Interviewer: A cysteine, the residue that defines this enzyme's class, sits in the site on our target, the ribosomal processing cysteine protease Prp from Bacillota.

The target is: MISVTFFRKENEIDEITVSGHAGYADQGEDIICAAVSVLTISILNGLTEIVGRKDLCEVVKDGYTNFTVPKSSSELQNIKTETLLATYQLGIQGIKEAYGDYLKINEVKK

The starting 90-residue minibinder is: SSMEELLRLFLEEAGKQAERTKSPELIAMLIKDARSLLKSLAKQKPEYKEKAEKIIEKARKLEEKAKEGASREELRKGFRELKEEILKII

Predicted complex (target, then binder):
């Protein structure tokens, strides 16, 4: 079971946790893990390399990834950040719709 | 077959992302995913078993190096080599 949790502060996503990568119990789960990994890393690269978020905070352990994006003093960076995070959420939702047995999506309001 | 196609798509995109990420731990996650997908292929199609076992073990050793603090440059090189080796057998 892979879990992706979206944390919202003031209706904006500011933290994401991905967990459950430590063991692949079933063949379909490995496909979902790989899809989630590539999408997650792609969005992290977009935040750091395209938006320029050098203030991105990440914690990566075996089977666990967390990243936090603090609010920037640049409103343009905040808009670009929310656009990428909303795009990530749509991608995760699409994986859930296609392969729902292995993916749980949680939302938490801060 | 669909599993070989999925593995090719994963390796191509993961390879691009591994070259761009700053985090060795995230590269290690991609290495682990490649190993797991290759293990699944070998389980589905026994014709891959012997060639995949060597590559699977190489991937496992790279994951251990990542836990021991291997640089992102070392892990990027390792991923490129794994990708090349897997693409040769599928």
């Amino acid at each position: 079971m892979i879990s992706v949790t979206f944390f919202r502060k003031e209706n904006e996503i500011d933290e994401i946790t991905v967990s459950g990568h430590a063991g692949y119990a079933d063949q379909g789960e490995d496909i979902i893990c790989a899809a989630v990994s590539v999408l997650t890393i792609s969005i992290l690269n977009g935040l750091t390399e395209i938006v320029g978020r050098k203030d991105l905070c990440e914690v990566v352990k075996d089977g666990y990834t967390n990243f936090t994006v603090p609010k920037s003093s640049s409103e343009l960076q905040n808009i670009k950040t929310e656009t990428l995070l909303a795009t990530y959420q749509l991608g995760i939702q699409g994986i859930k719709e296609a392969y729902g047995d292995y993916l749980k999506i949680n939302e938490v309001k801060k | 077959s669909s599993m070989e196609e999925l593995l090719r798509l994963f390796l191509e995109e993961a390879g691009k992302q591994a070259e761009r990420t700053k985090s060795p731990e995230l590269i290690a996650m991609l290495i682990k995913d490649a190993r797991s997908l290759l293990k699944s292929l070998a389980k589905q199609k026994p014709e891959y078993k012997e060639k995949a076992e060597k590559i699977i073990e190489k991937a496992r050793k790279l994951e251990e190096k990542a836990k021991e603090g291997a640089s992102r440059e070392e892990l990027r090189k390792g991923f490129r080599e794994l990708k090349e080796e897997i693409l040769k057998i599928i």

Designer: Every structure and change in binding we discuss is predicted, not measured.

Interviewer: The binder's loop residue Arg20 touches target Asn45, while Asp33 in helix 2 hydrogen-bonds to target Tyr24 and Ser37. Should I expect Arg20Glu/Asp33Leu to boost binding?

Designer: No, expect a decline. No reliable pose emerges. Leucine cannot make those hydrogen bonds, though the loop's charge reversal may also matter.

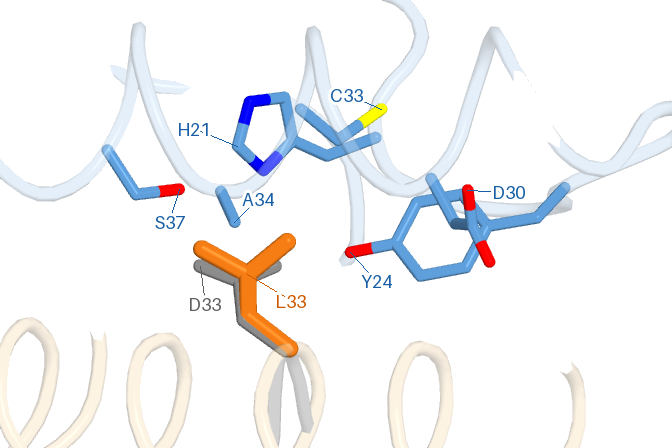
Asp33Leu is laid onto the earlier pose near target Tyr24 and Ser37, with the old side chain gray, the new orange and target residues blue. Dashes in these pictures mark polar contacts in a single prediction; the description keeps to bonds found in a majority of the models.

Interviewer: Binder Ser23 grazes target Glu58, Leu26 meets Ile41 and Val60, Lys32 pairs with Asp62, and Gln44 bonds to Gln27. How should Ser23Asp/Leu26Val/Lys32His/Gln44Phe rank?

Designer: Far below the start, with no dependable predicted placement. Shortening the leucine or losing polar partners could each contribute.

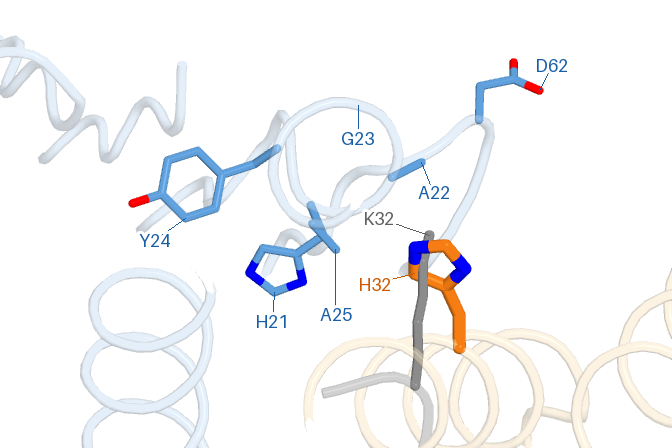
Lys32His appears beside target Ala22, Tyr24 and Asp62.

Interviewer: Binder Arg20 rests on target Asn45, and Met29, in helix 2, on Ser37. Does Arg20Pro/Met29Trp weaken the hold?

Designer: No, the predicted hold becomes firmer, making this the working design. Pro20 keeps the Asn45 contact, and Trp29 reaches target Val18, His21, Ser37 and Thr65. Binder Asp33 gains a bond to target His21, although Lys32 loses its salt bridge. The broad ring plausibly fills more space, but proline may share the credit.

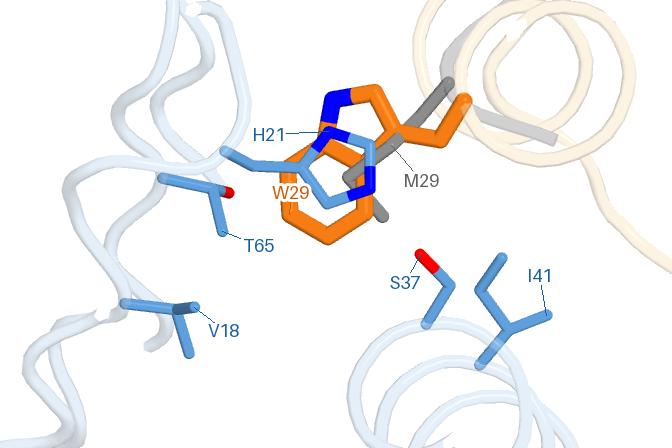
Met29Trp is shown among target Val18, His21, Ser37 and Thr65.

Interviewer: In helix 2, Glu25 touches target Val60, and Asp33 bonds to target His21 and Ser37. Should Glu25Val/Asp33Trp improve binding?

Designer: No, expect a steep decline, without a trustworthy pose. Tryptophan may be too bulky for the aspartate's polar niche.

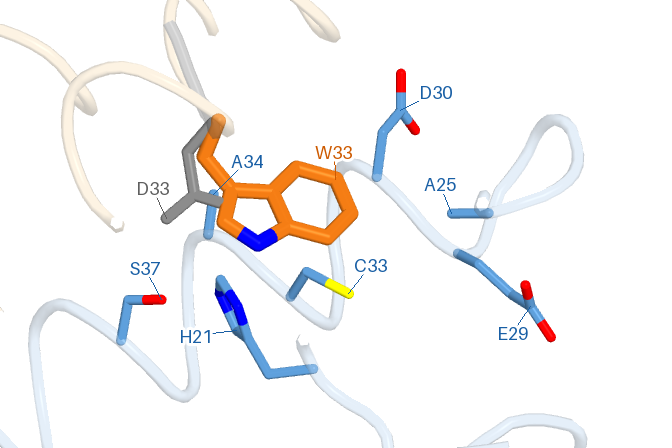
Asp33Trp is laid onto the earlier pose near target His21 and Ser37.

Interviewer: Leu30 in helix 2 lies against target Ile41. Where does Leu30Ser rank?

Designer: Far below the working design in predicted binding, and its placement is uncertain. A small polar serine probably cannot replace leucine's hydrophobic cover of Ile41.

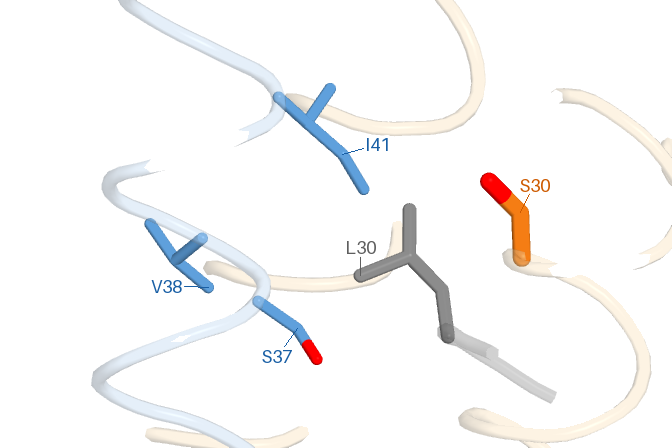
Leu30Ser appears with target Ser37, Val38 and Ile41.

Interviewer: Lys16 in helix 1 has no consistent target contact. Does Lys16Val loosen the hold?

Designer: No, the modelled hold tightens, and we carry it forward. Val16 has no steady partner either. Binder Leu26 regains target Val60, Trp29 trades target Thr65 for Cys33 and Val36, and binder Asp33 loses its His21 bond. These shifts don't clearly explain the gain.

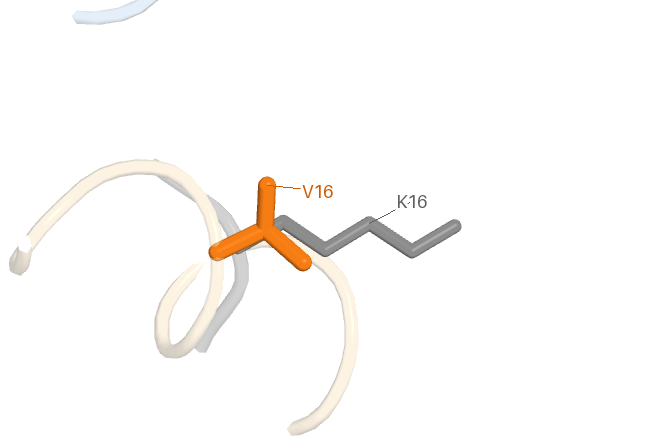
Lys16Val is shown with no target residue close enough to draw.

Interviewer: Binder Gln17 bonds to target Asn45, Glu25 touches Val60, Trp29 nestles between Val18, His21 and their neighbors, and Lys39 has no regular partner. Would Gln17Val/Glu25Lys/Trp29Val/Lys39Gln boost binding?

Designer: No, a decline is likely. Val17 retains only the backbone bond to Asn45 while touching target Ile41, and Lys25 still meets Val60. Val29 merely brushes target Ser37 and Val60, so losing the ring is a plausible cause.

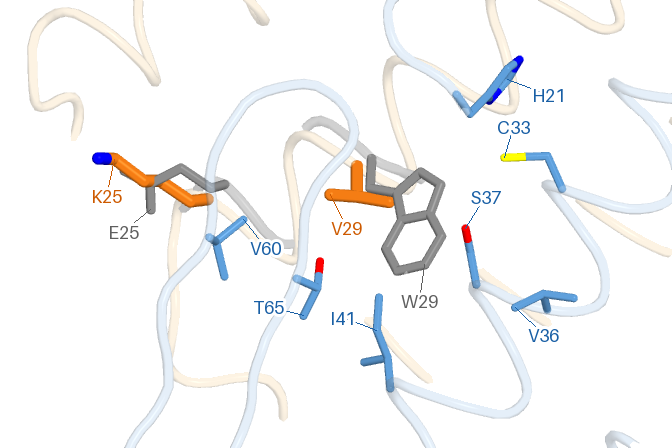
Trp29Val and Glu25Lys appear near target His21, Ser37 and Val60.

Interviewer: Glu13 in helix 1 leans on target Val38, and Leu26 in helix 2 on Ile41 and Val60. How does Glu13Met/Leu26Glu compare?

Designer: It is predicted far below the working design, with no settled pose. A carboxylate may be costly against that hydrophobic patch, though neither substitution is isolated.

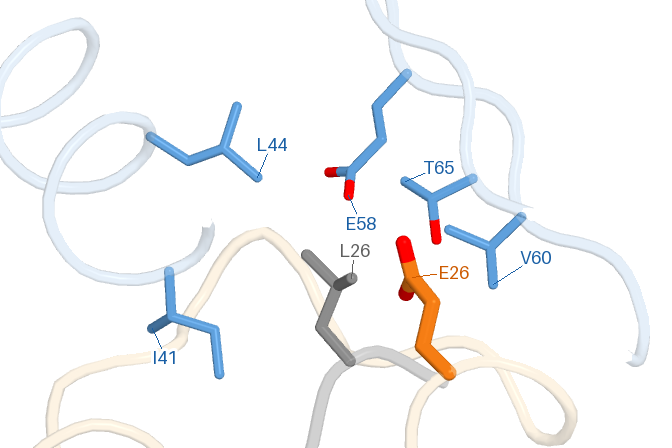
Leu26Glu is shown with target Ile41, Glu58 and Val60.

Interviewer: Binder Gln17 and Pro20 contact target Asn45, while Leu26 and Leu30 share target Ile41. Does Gln17Val/Pro20His/Leu26Phe/Leu30Trp reduce the hold?

Designer: Yes, the predicted hold drops sharply, leaving no credible arrangement. Two aromatic rings might crowd Ile41, and the changes near Asn45 could also hurt.

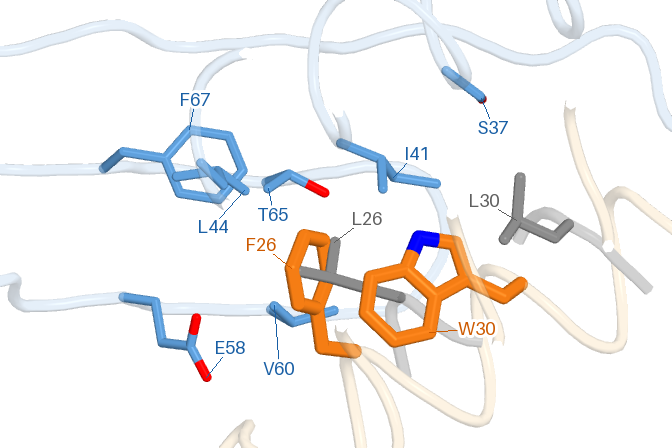
Leu26Phe and Leu30Trp appear around target Ile41, Val60 and Phe67.

Interviewer: Binder Lys32 currently bonds to target Ala22's backbone and pairs with Asp62, while its neighbor Asp33 bonds to target Ser37. Should Lys32Leu/Asp33Thr strengthen binding?

Designer: No, expect a large loss. The pose is unresolved, but leucine cannot reproduce lysine's polar links, and threonine may not reach Ser37.

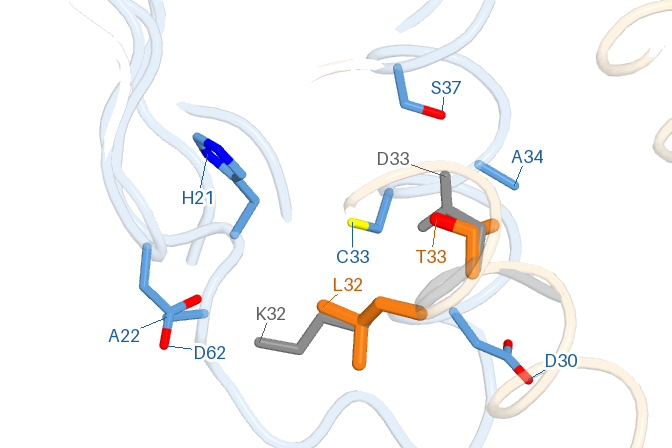
Lys32Leu and Asp33Thr are laid onto the earlier pose near target Ala22, Ser37 and Asp62.

Interviewer: Along helix 2, Leu26 covers target Ile41 and Val60, and Leu37 covers target Asp30 and Ile31. Where would Leu26Arg/Leu37Val stand?

Designer: Below the working design, by prediction. Both positions keep those partners, and Arg26 adds target Leu44, a salt bridge to Glu58 and a bond to Thr65. However, binder Trp29 loses target Cys33, Val36 and Thr40. The new polar links may not repay that lost packing.

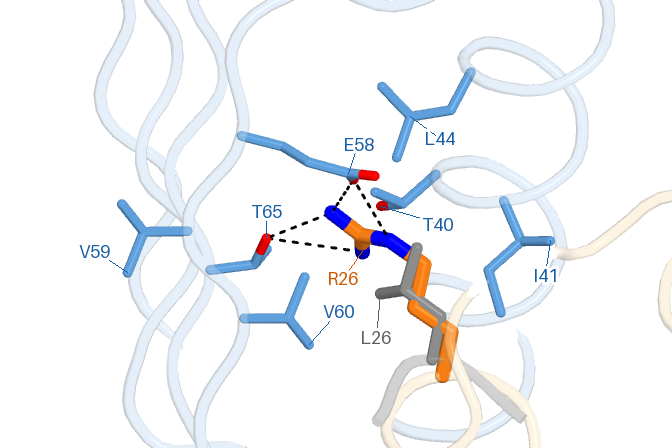
Leu26Arg appears among target Ile41, Glu58 and Thr65.

Interviewer: Binder Pro20 touches target Asn45 and Glu49, Thr21 bonds to Asn45, Leu26 covers Ile41 and Val60, and Trp29 fills the hollow by His21. Does Pro20Thr/Thr21Ser/Leu26Thr/Trp29Leu weaken the grip?

Designer: Yes, the computed grip is much weaker. Thr20 keeps only Asn45, Ser21 loses the bond, Thr26 keeps only Ile41, and Leu29 reaches just His21 and Ile41. Despite new contacts elsewhere, the smaller side chains probably leave the center underfilled.

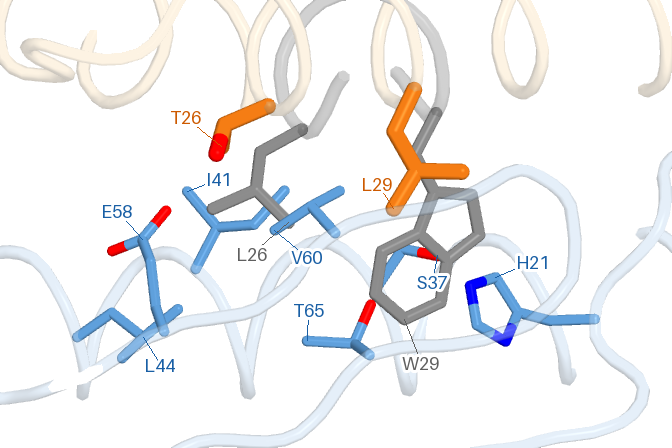
Trp29Leu and Leu26Thr are shown near target His21, Ile41 and Val60.

Interviewer: Binder Asp33 sits against target Cys33 and Ala34 and bonds to Ser37. Should I expect a boost from Asp33Glu?

Designer: No, expect a decline. Glu33 bonds to target His21 and Ser37, but the binder shifts, and its Phe10 and Glu13 leave target Val38. With charge unchanged, the extra length seems to displace helix 1.

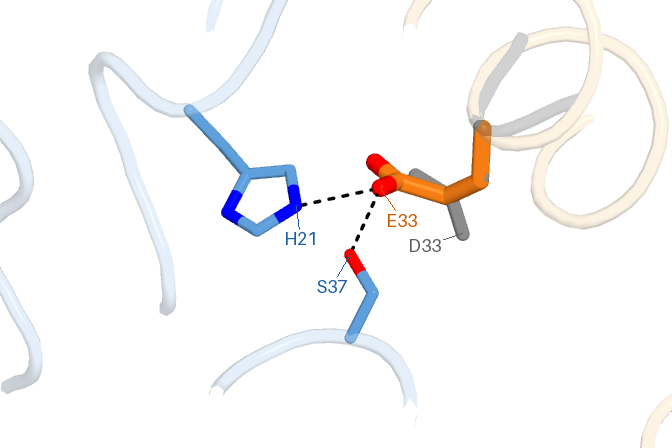
Asp33Glu appears with target His21 and Ser37, the old binder laid onto the new pose.

Interviewer: The loop's Pro20 rests on target Asn45 and Glu49. How should Pro20Lys rank?

Designer: Below the working design in predicted binding. Lys20 touches only Asn45, and binder Thr21 loses its bond there. Proline's rigidity may keep the loop in position.

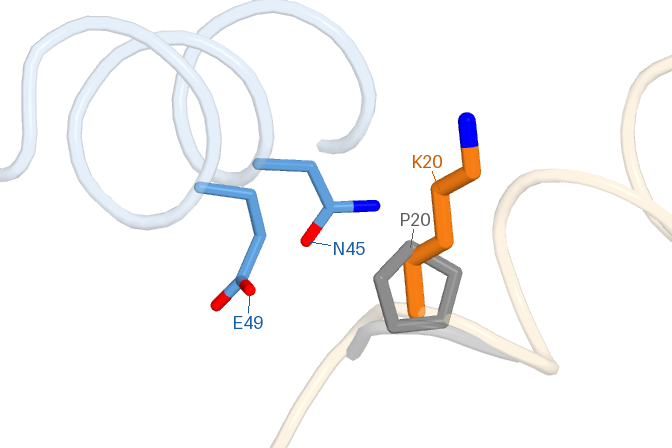
Pro20Lys is shown beside target Asn45 and Glu49.

Interviewer: In helix 1, Leu6 skims target Ile31, while Leu9 and Ala18 lack steady target contacts. Binder Lys32 engages target Ala22 and Asp62. Does Leu6Ile/Leu9Val/Ala18Val/Lys32His reduce the hold?

Designer: No, a firmer hold is predicted, and this becomes the working design. Ile6 settles on Ile31, His32 moves to target Tyr24, and neither valine engages the target. Binder Leu26 trades target Val60 for Phe67, while Ser23 and Asp33 bond to target Glu58 and His21, respectively. Better packing may help, but no substitution earns sole credit. His32 also appears in an earlier, much poorer variant, so context matters.

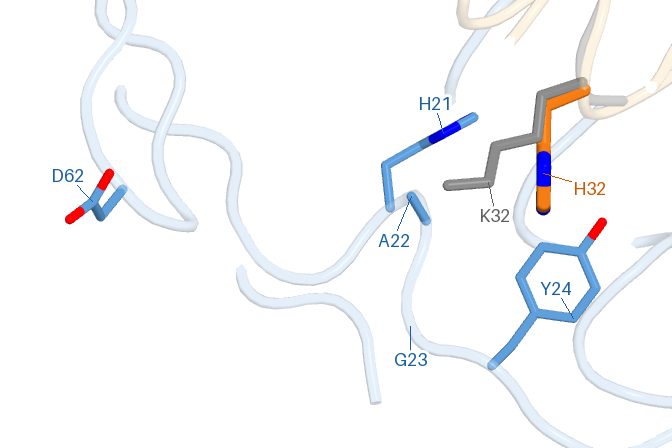
Lys32His appears near target Ala22, Tyr24 and Asp62.

Interviewer: Binder Leu37 contacts target Asp30 and Ile31, and Gln44, farther along helix 2, scarcely reaches target Gln27. Would Leu37Arg/Gln44Leu improve binding?

Designer: No, expect a large decline, with no convincing pose. Arginine may fit poorly against Ile31 despite the nearby acid, though Gln44Leu could contribute.

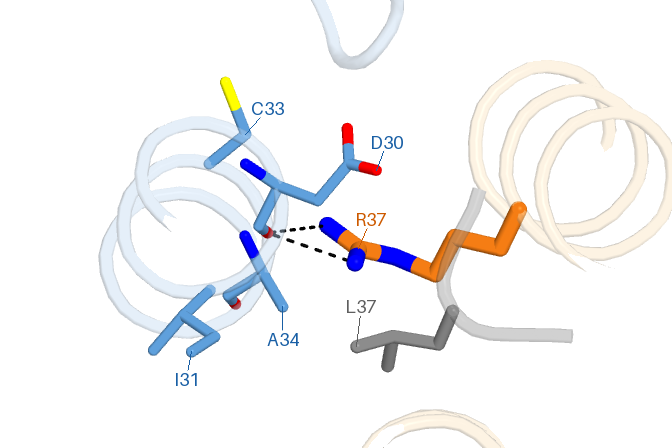
Leu37Arg is shown beside target Asp30 and Ile31.

Interviewer: Which design is best overall?

Designer: The one carrying Leu6Ile/Leu9Val/Lys16Val/Ala18Val/Arg20Pro/Met29Trp/Lys32His. Its interface is confidently modelled, and its predicted binding is far better than the start's.

Its sequence is: SSMEEILRVFLEEAGVQVEPTKSPELIAWLIHDARSLLKSLAKQKPEYKEKAEKIIEKARKLEEKAKEGASREELRKGFRELKEEILKII

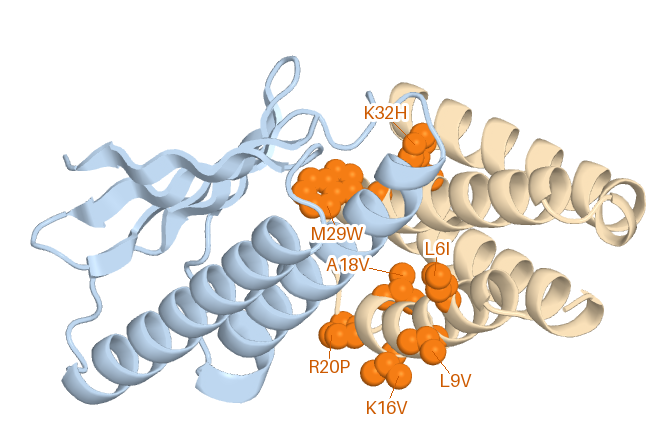
The final complex shows the target pale blue, the binder pale orange and side chains that differ from the start as orange spheres.

Interviewer: What does this target want from a binder?

Designer: The predictions favor a hydrophobic face on helix 2: leucines at 26 and 30 against target Ile41, tryptophan at 29 reaching target Val18, His21 and Phe67, and leucine at 37 over target Ile31. Within that face they favor a short acid, Asp33, bonding to target His21 and Ser37. Even glutamate fares worse there.

Around this core, the binder's Ile6, Phe10 and Glu13 cover target Ile31, Ala34 and Val38, and its His32 meets target Tyr24. Binder Gln17, a rigid Pro20 and Thr21 gather around target Asn45.

The predictions argue against replacing Asp33 or putting a small polar residue at 30. Less directly, since those substitutions come in groups, they discourage shrinking Trp29 or placing charge at 26 or 37. An added hydrogen bond or salt bridge seems a poor trade when it disturbs existing packing.